Student: The target is a bacterial NUDIX domain-containing protein.

Target sequence: MRREFSAGAVVVRRMRGRWWIALVRPRREHHRPEVWALPKGQLDPGERPLEAALREVREETGLRARGEHKLGDVRYVYTWDGERIFKVVSFFLLQATGGRLGDLPPGMEIEVAETRWVPLAEAPSRLSYGGEKQMARQAVDALAGVPPAAASR

Starting minibinder: DENEIVFFWIIFRGKEAPVKMTNKQMNQVVDSFEVTKDAIYFIIDGQRYRVYEEDGRLVLKNLTTGEVVDIF

Tutor: All structures and binding outcomes here are computed predictions, not measurements.

Student: What does Phe8Glu + Phe33Tyr do to the binder?

Tutor: Predicted binding is far weaker. Originally, binder Phe8 rests against target Arg75 and Val77, and Phe33 against target Met1, Val77, Tyr78 and Arg84. The variant cannot be placed reliably. A charge beside nonpolar Val77 may be costly, but the replacements' effects cannot be separated.

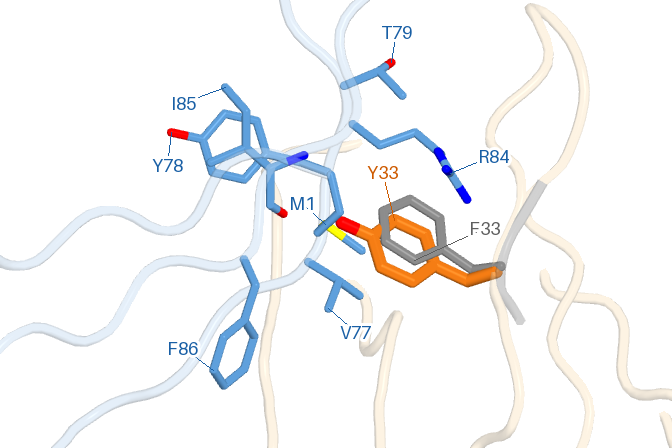
Phe33Tyr, overlaid on the earlier pose, with the old side chain gray, the new one orange and target residues including Met1, Tyr78 and Arg84 blue. These views use one predicted model apiece and draw its polar contacts as dashes; the description keeps to bonds found in a majority of the models.

Student: What about Glu16Trp?

Tutor: Predicted affinity falls sharply, and the binder's placement becomes uncertain. Its Glu16 hydrogen-bonds to the backbone of target Gly130. Tryptophan's bulky side chain cannot accept such a bond, which may explain the loss.

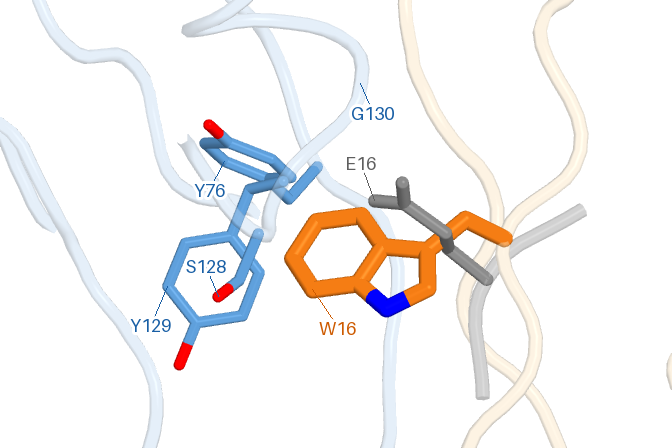
Glu16Trp beside target Tyr76, Tyr129 and Gly130.

Student: And Phe33Ile?

Tutor: The modelled interaction gets weaker. Isoleucine keeps contact with target Met1 and Val77 and the backbone hydrogen bond to Arg84, but loses the ring's packing against Tyr78 and Arg84. Binder Val35 now reaches Arg84, apparently without compensating.

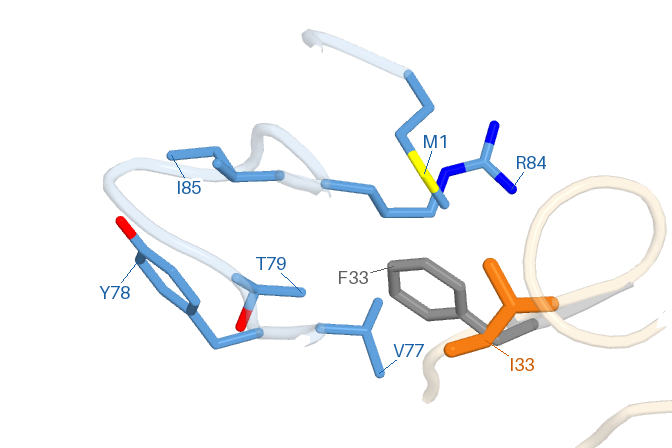
Phe33Ile among target Met1, Val77, Tyr78 and Arg84.

Student: How does Phe33Trp compare?

Tutor: Predicted affinity is about unchanged, so the starting design remains the current lead. Tryptophan retains packing with target Val77, Tyr78 and Arg84, trading the Met1 contact and the bond to Arg84 for a hydrogen bond to Thr79. This patch seems to suit an aromatic ring.

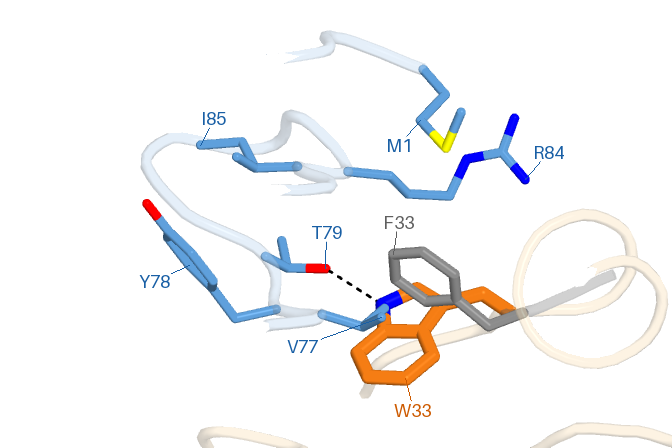
Phe33Trp with target Val77, Tyr78, Thr79 and Arg84.

Student: What happens with Ile11Thr?

Tutor: It is predicted to weaken binding greatly, leaving no dependable arrangement of the complex. Ile11, on the binder's first strand, lies against target Tyr76 and Tyr78 while its backbone bonds to that of Val77. Threonine is probably too short and polar to cover those rings.

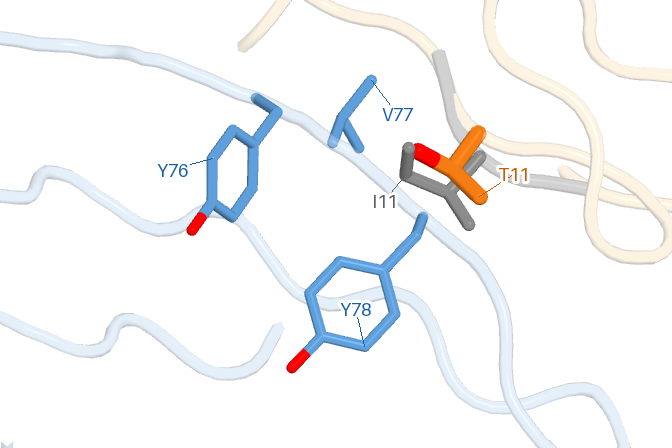
Ile11Thr facing target Tyr76, Val77 and Tyr78.

Student: And next door, Ile10Thr?

Tutor: Predicted affinity is much lower, again with uncertain placement. Binder Ile10 only grazes target Val77, so its contacts do not explain such a large effect.

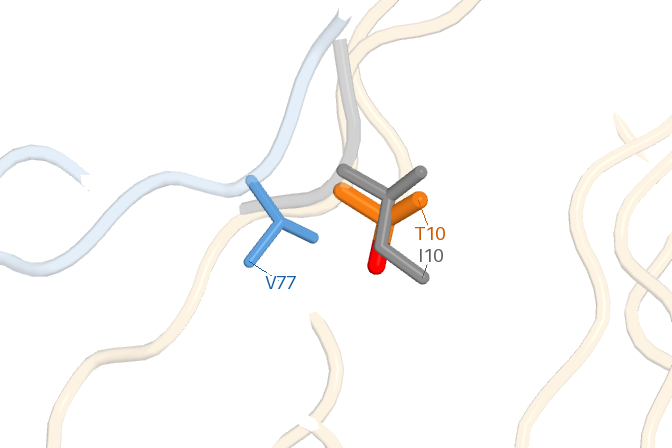
Ile10Thr near target Val77.

Student: What does Val6Ala do?

Tutor: Predicted binding is weaker. Val6, on the same binder strand, leans against target Arg75, which alanine hardly reaches. Valine's extra carbons probably help cover the arginine's hydrocarbon stem.

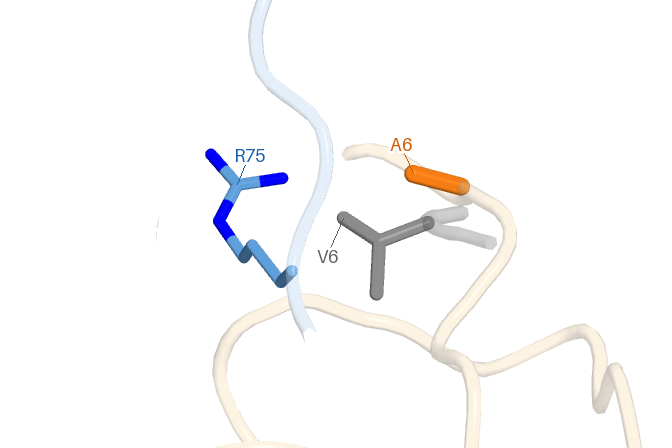
Val6Ala beside target Arg75.

Student: How about Phe7Ile?

Tutor: Predicted affinity rises, and this variant becomes the current lead. Both side chains merely brush target Arg75 and Gln134, but binder Phe8 gains contact with target Tyr76. The smaller neighbor may let the strand settle closer.

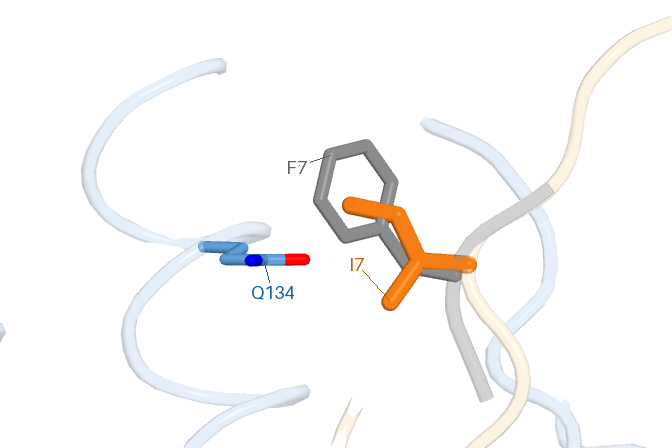
Phe7Ile near target Gln134.

Student: What follows from Glu16His + Val30Ala?

Tutor: The modelled interaction gets much weaker, with no trustworthy binding position. In the current lead, Glu16 bonds to target Gly130, and Val30, in the binder's helix, meets target Met1 and Phe86. Removing the carboxylate, shrinking the nonpolar side chain, or both could be responsible.

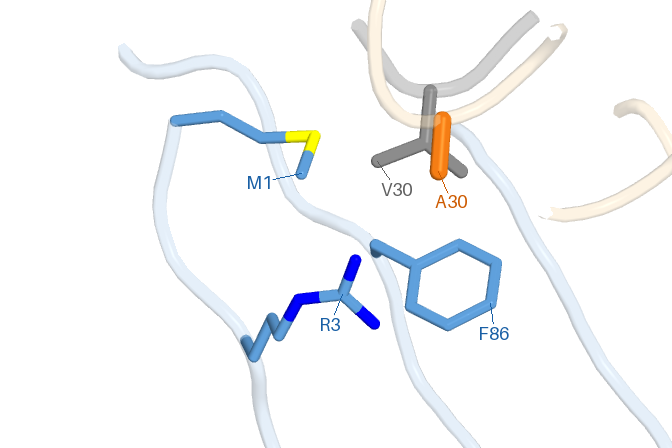
Val30Ala with target Met1, Arg3 and Phe86.

Student: And Ile7Gln + Phe8Leu?

Tutor: Predicted binding is far stronger, and both replacements are carried forward. Glutamine's amide hydrogen-bonds to target Gln134, which isoleucine only skimmed. Leucine keeps phenylalanine's contacts with target Arg75, Tyr76 and Val77, though not Phe86. The polar partner and a smaller nonpolar side chain could each help, but neither is isolated here.

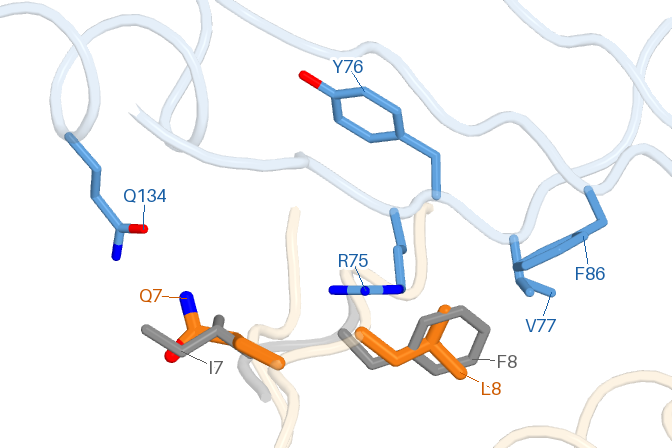
Ile7Gln + Phe8Leu with target Arg75, Tyr76, Val77, Phe86 and Gln134.

Student: What about Ile11Arg + Asp31Ala?

Tutor: Predicted affinity holds roughly steady, and the current lead stays. Arginine preserves isoleucine's contacts and adds target Tyr129, suggesting that its long stem covers the tyrosines as threonine may not. Alanine removes binder Asp31's salt bridge to target Arg3. A gain and a loss may cancel, or both may be minor.

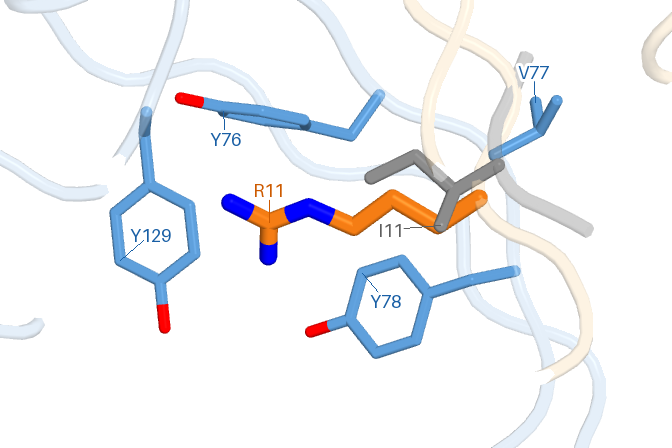
Ile11Arg among target Tyr76, Tyr78 and Tyr129.

Student: How does Val30Tyr fare?

Tutor: Predicted affinity falls. Tyrosine still meets target Met1 and Phe86, and adds packing and a hydrogen bond with Arg3. However, binder Asp31 loses its salt bridge to that arginine, so the larger ring may disturb a more favorable arrangement.

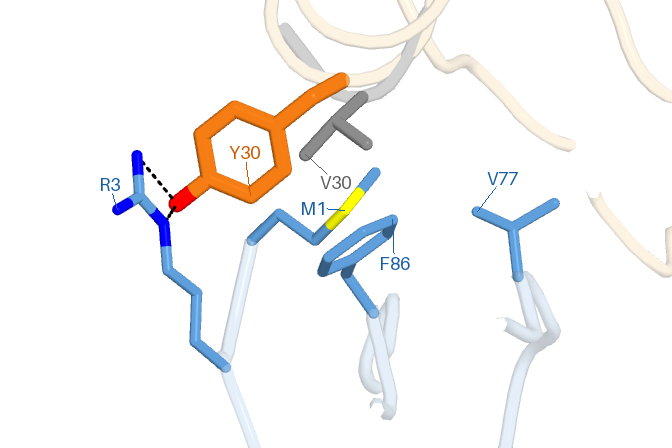
Val30Tyr beside target Met1, Arg3 and Phe86.

Student: And Leu8Pro?

Tutor: This replacement is predicted to weaken binding. Leucine fits against target Arg75, Tyr76 and Val77, whereas proline makes only glancing contact with Arg75 and Val77. Binder Gln7 also loses its bond to target Gln134, perhaps because proline distorts the strand.

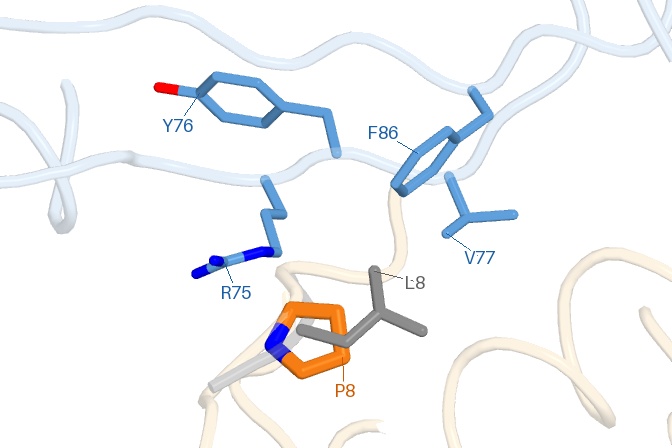
Leu8Pro opposite target Arg75, Tyr76 and Val77.

Student: What does Met26Trp + Val35Thr give?

Tutor: Much lower predicted affinity. In the binder's helix, tryptophan keeps methionine's contacts with target Arg75 and Phe86 and adds Val77. On the third strand, threonine keeps valine's contact with target Thr79 and adds a hydrogen bond. Binder Phe33 gains target Phe86, but the salt bridge to target Arg3 disappears. Crowding is possible, though the contacts do not clearly explain so large a drop.

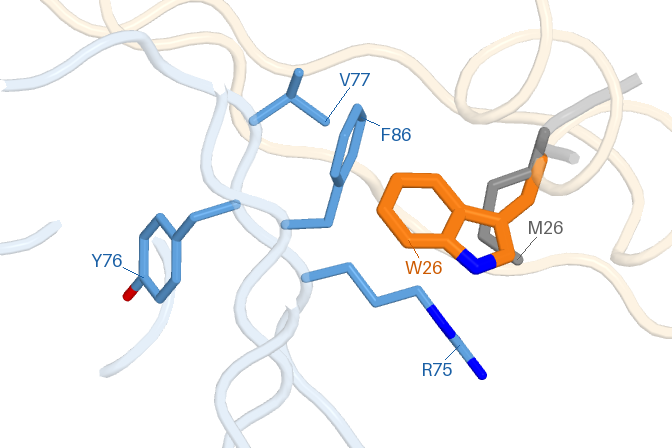
Met26Trp near target Arg75, Val77 and Phe86.

Student: What about Gln7Trp + Trp9Glu?

Tutor: Predicted binding is much weaker. Binder Glu9 retains the backbone pairing and bonds to target Gly130 and Gly131, but lacks tryptophan's packing with Arg75, Gly131 and Gln134. Binder Trp7 reaches both glycines and pairs with Arg75, yet forfeits the hydrogen bond to Gln134. Binder Ile11 also loses target Tyr76, and Asp31 its salt bridge. A ring at position 7 apparently cannot substitute for one at 9, although either replacement could contribute.

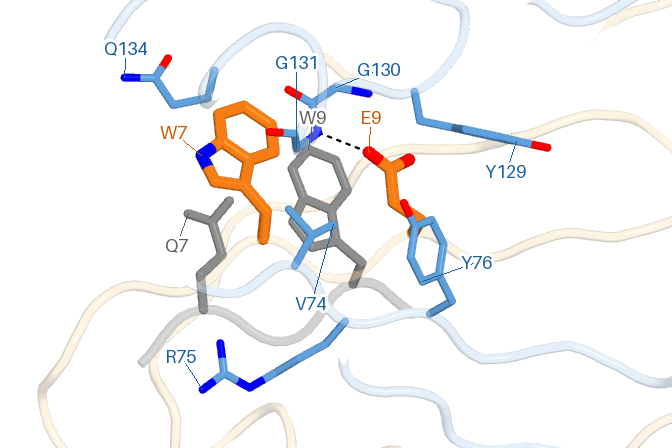
Gln7Trp + Trp9Glu with target Arg75, Tyr76, Gly130, Gly131 and Gln134.

Student: And Ile71Arg?

Tutor: The modelled interaction gets stronger, making this variant the current lead. Neither residue at this position on the binder's seventh strand touches the target consistently, so the contacts offer no explanation.

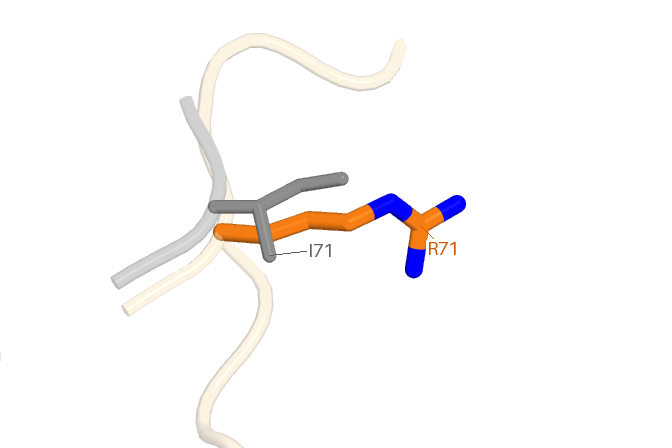
Ile71Arg, with no target residue close enough to draw.

Student: What happens with Trp9Leu + Val30Tyr?

Tutor: Predicted affinity falls steeply. Leucine keeps the backbone pairing and target Tyr76 and gains Val74, but loses packing against Arg75, Gly130 and Gly131. Tyrosine adds target Arg3, while binder Phe33 loses target Tyr78. Val30Tyr alone was unfavorable earlier, so the missing tryptophan ring may be only part of the cause.

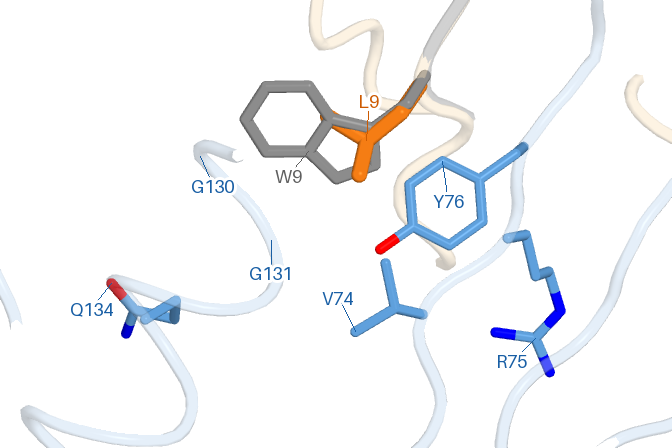
Trp9Leu among target Val74, Tyr76, Gly130 and Gly131.

Student: How about Glu16Arg?

Tutor: Predicted binding is weaker. Like glutamate, arginine lies against target Tyr129, but the hydrogen bond to Gly130's backbone is gone. That glycine sits at a helix's start, where exposed amides plausibly favor a negatively charged acceptor.

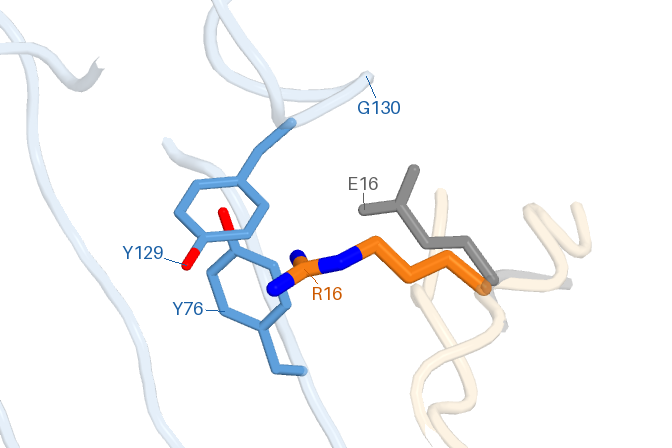
Glu16Arg beside target Tyr76, Tyr129 and Gly130.

Student: Which variant ranks highest overall?

Tutor: The one carrying Phe7Gln + Phe8Leu + Ile71Arg relative to the start. Its predicted binding is far stronger than the starting design's, and its interface is modelled with confidence.

Final sequence: DENEIVQLWIIFRGKEAPVKMTNKQMNQVVDSFEVTKDAIYFIIDGQRYRVYEEDGRLVLKNLTTGEVVDRF

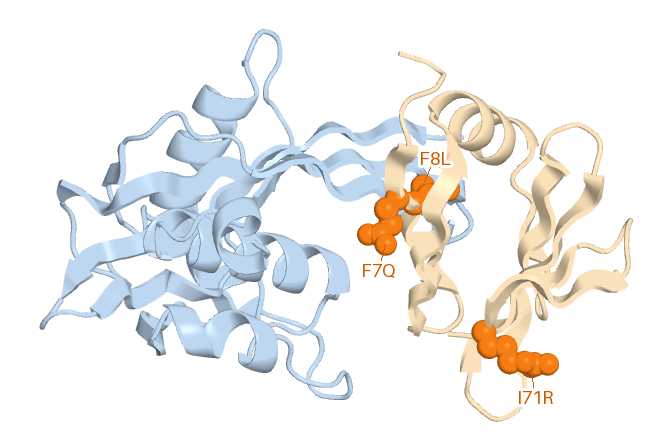
The final complex, with the target pale blue, the binder pale orange and its Gln7, Leu8 and Arg71 side chains as orange spheres.

Student: What does this target want from a binder?

Tutor: The predictions favor a strand whose positions 9 and 11 pair with the target backbone at Arg75 and Val77. Along it, they favor valine at 6, glutamine at 7 together with leucine at 8, tryptophan at 9 reaching target Gly130 and Gly131, isoleucine at 10, and enough hydrocarbon at 11 to cover target Tyr76 and Tyr78.

Elsewhere on the binder, they favor glutamate at 16 for the Gly130 backbone, moderately sized nonpolar residues at 26 and 30 against target Phe86, and phenylalanine or tryptophan at 33. Arginine at 71 helps for unclear reasons. They argue against proline at 8, alanine at 6, threonine at 10 or 11, losing the acceptor at 16, and bulky rings in the helix, even when these add contacts.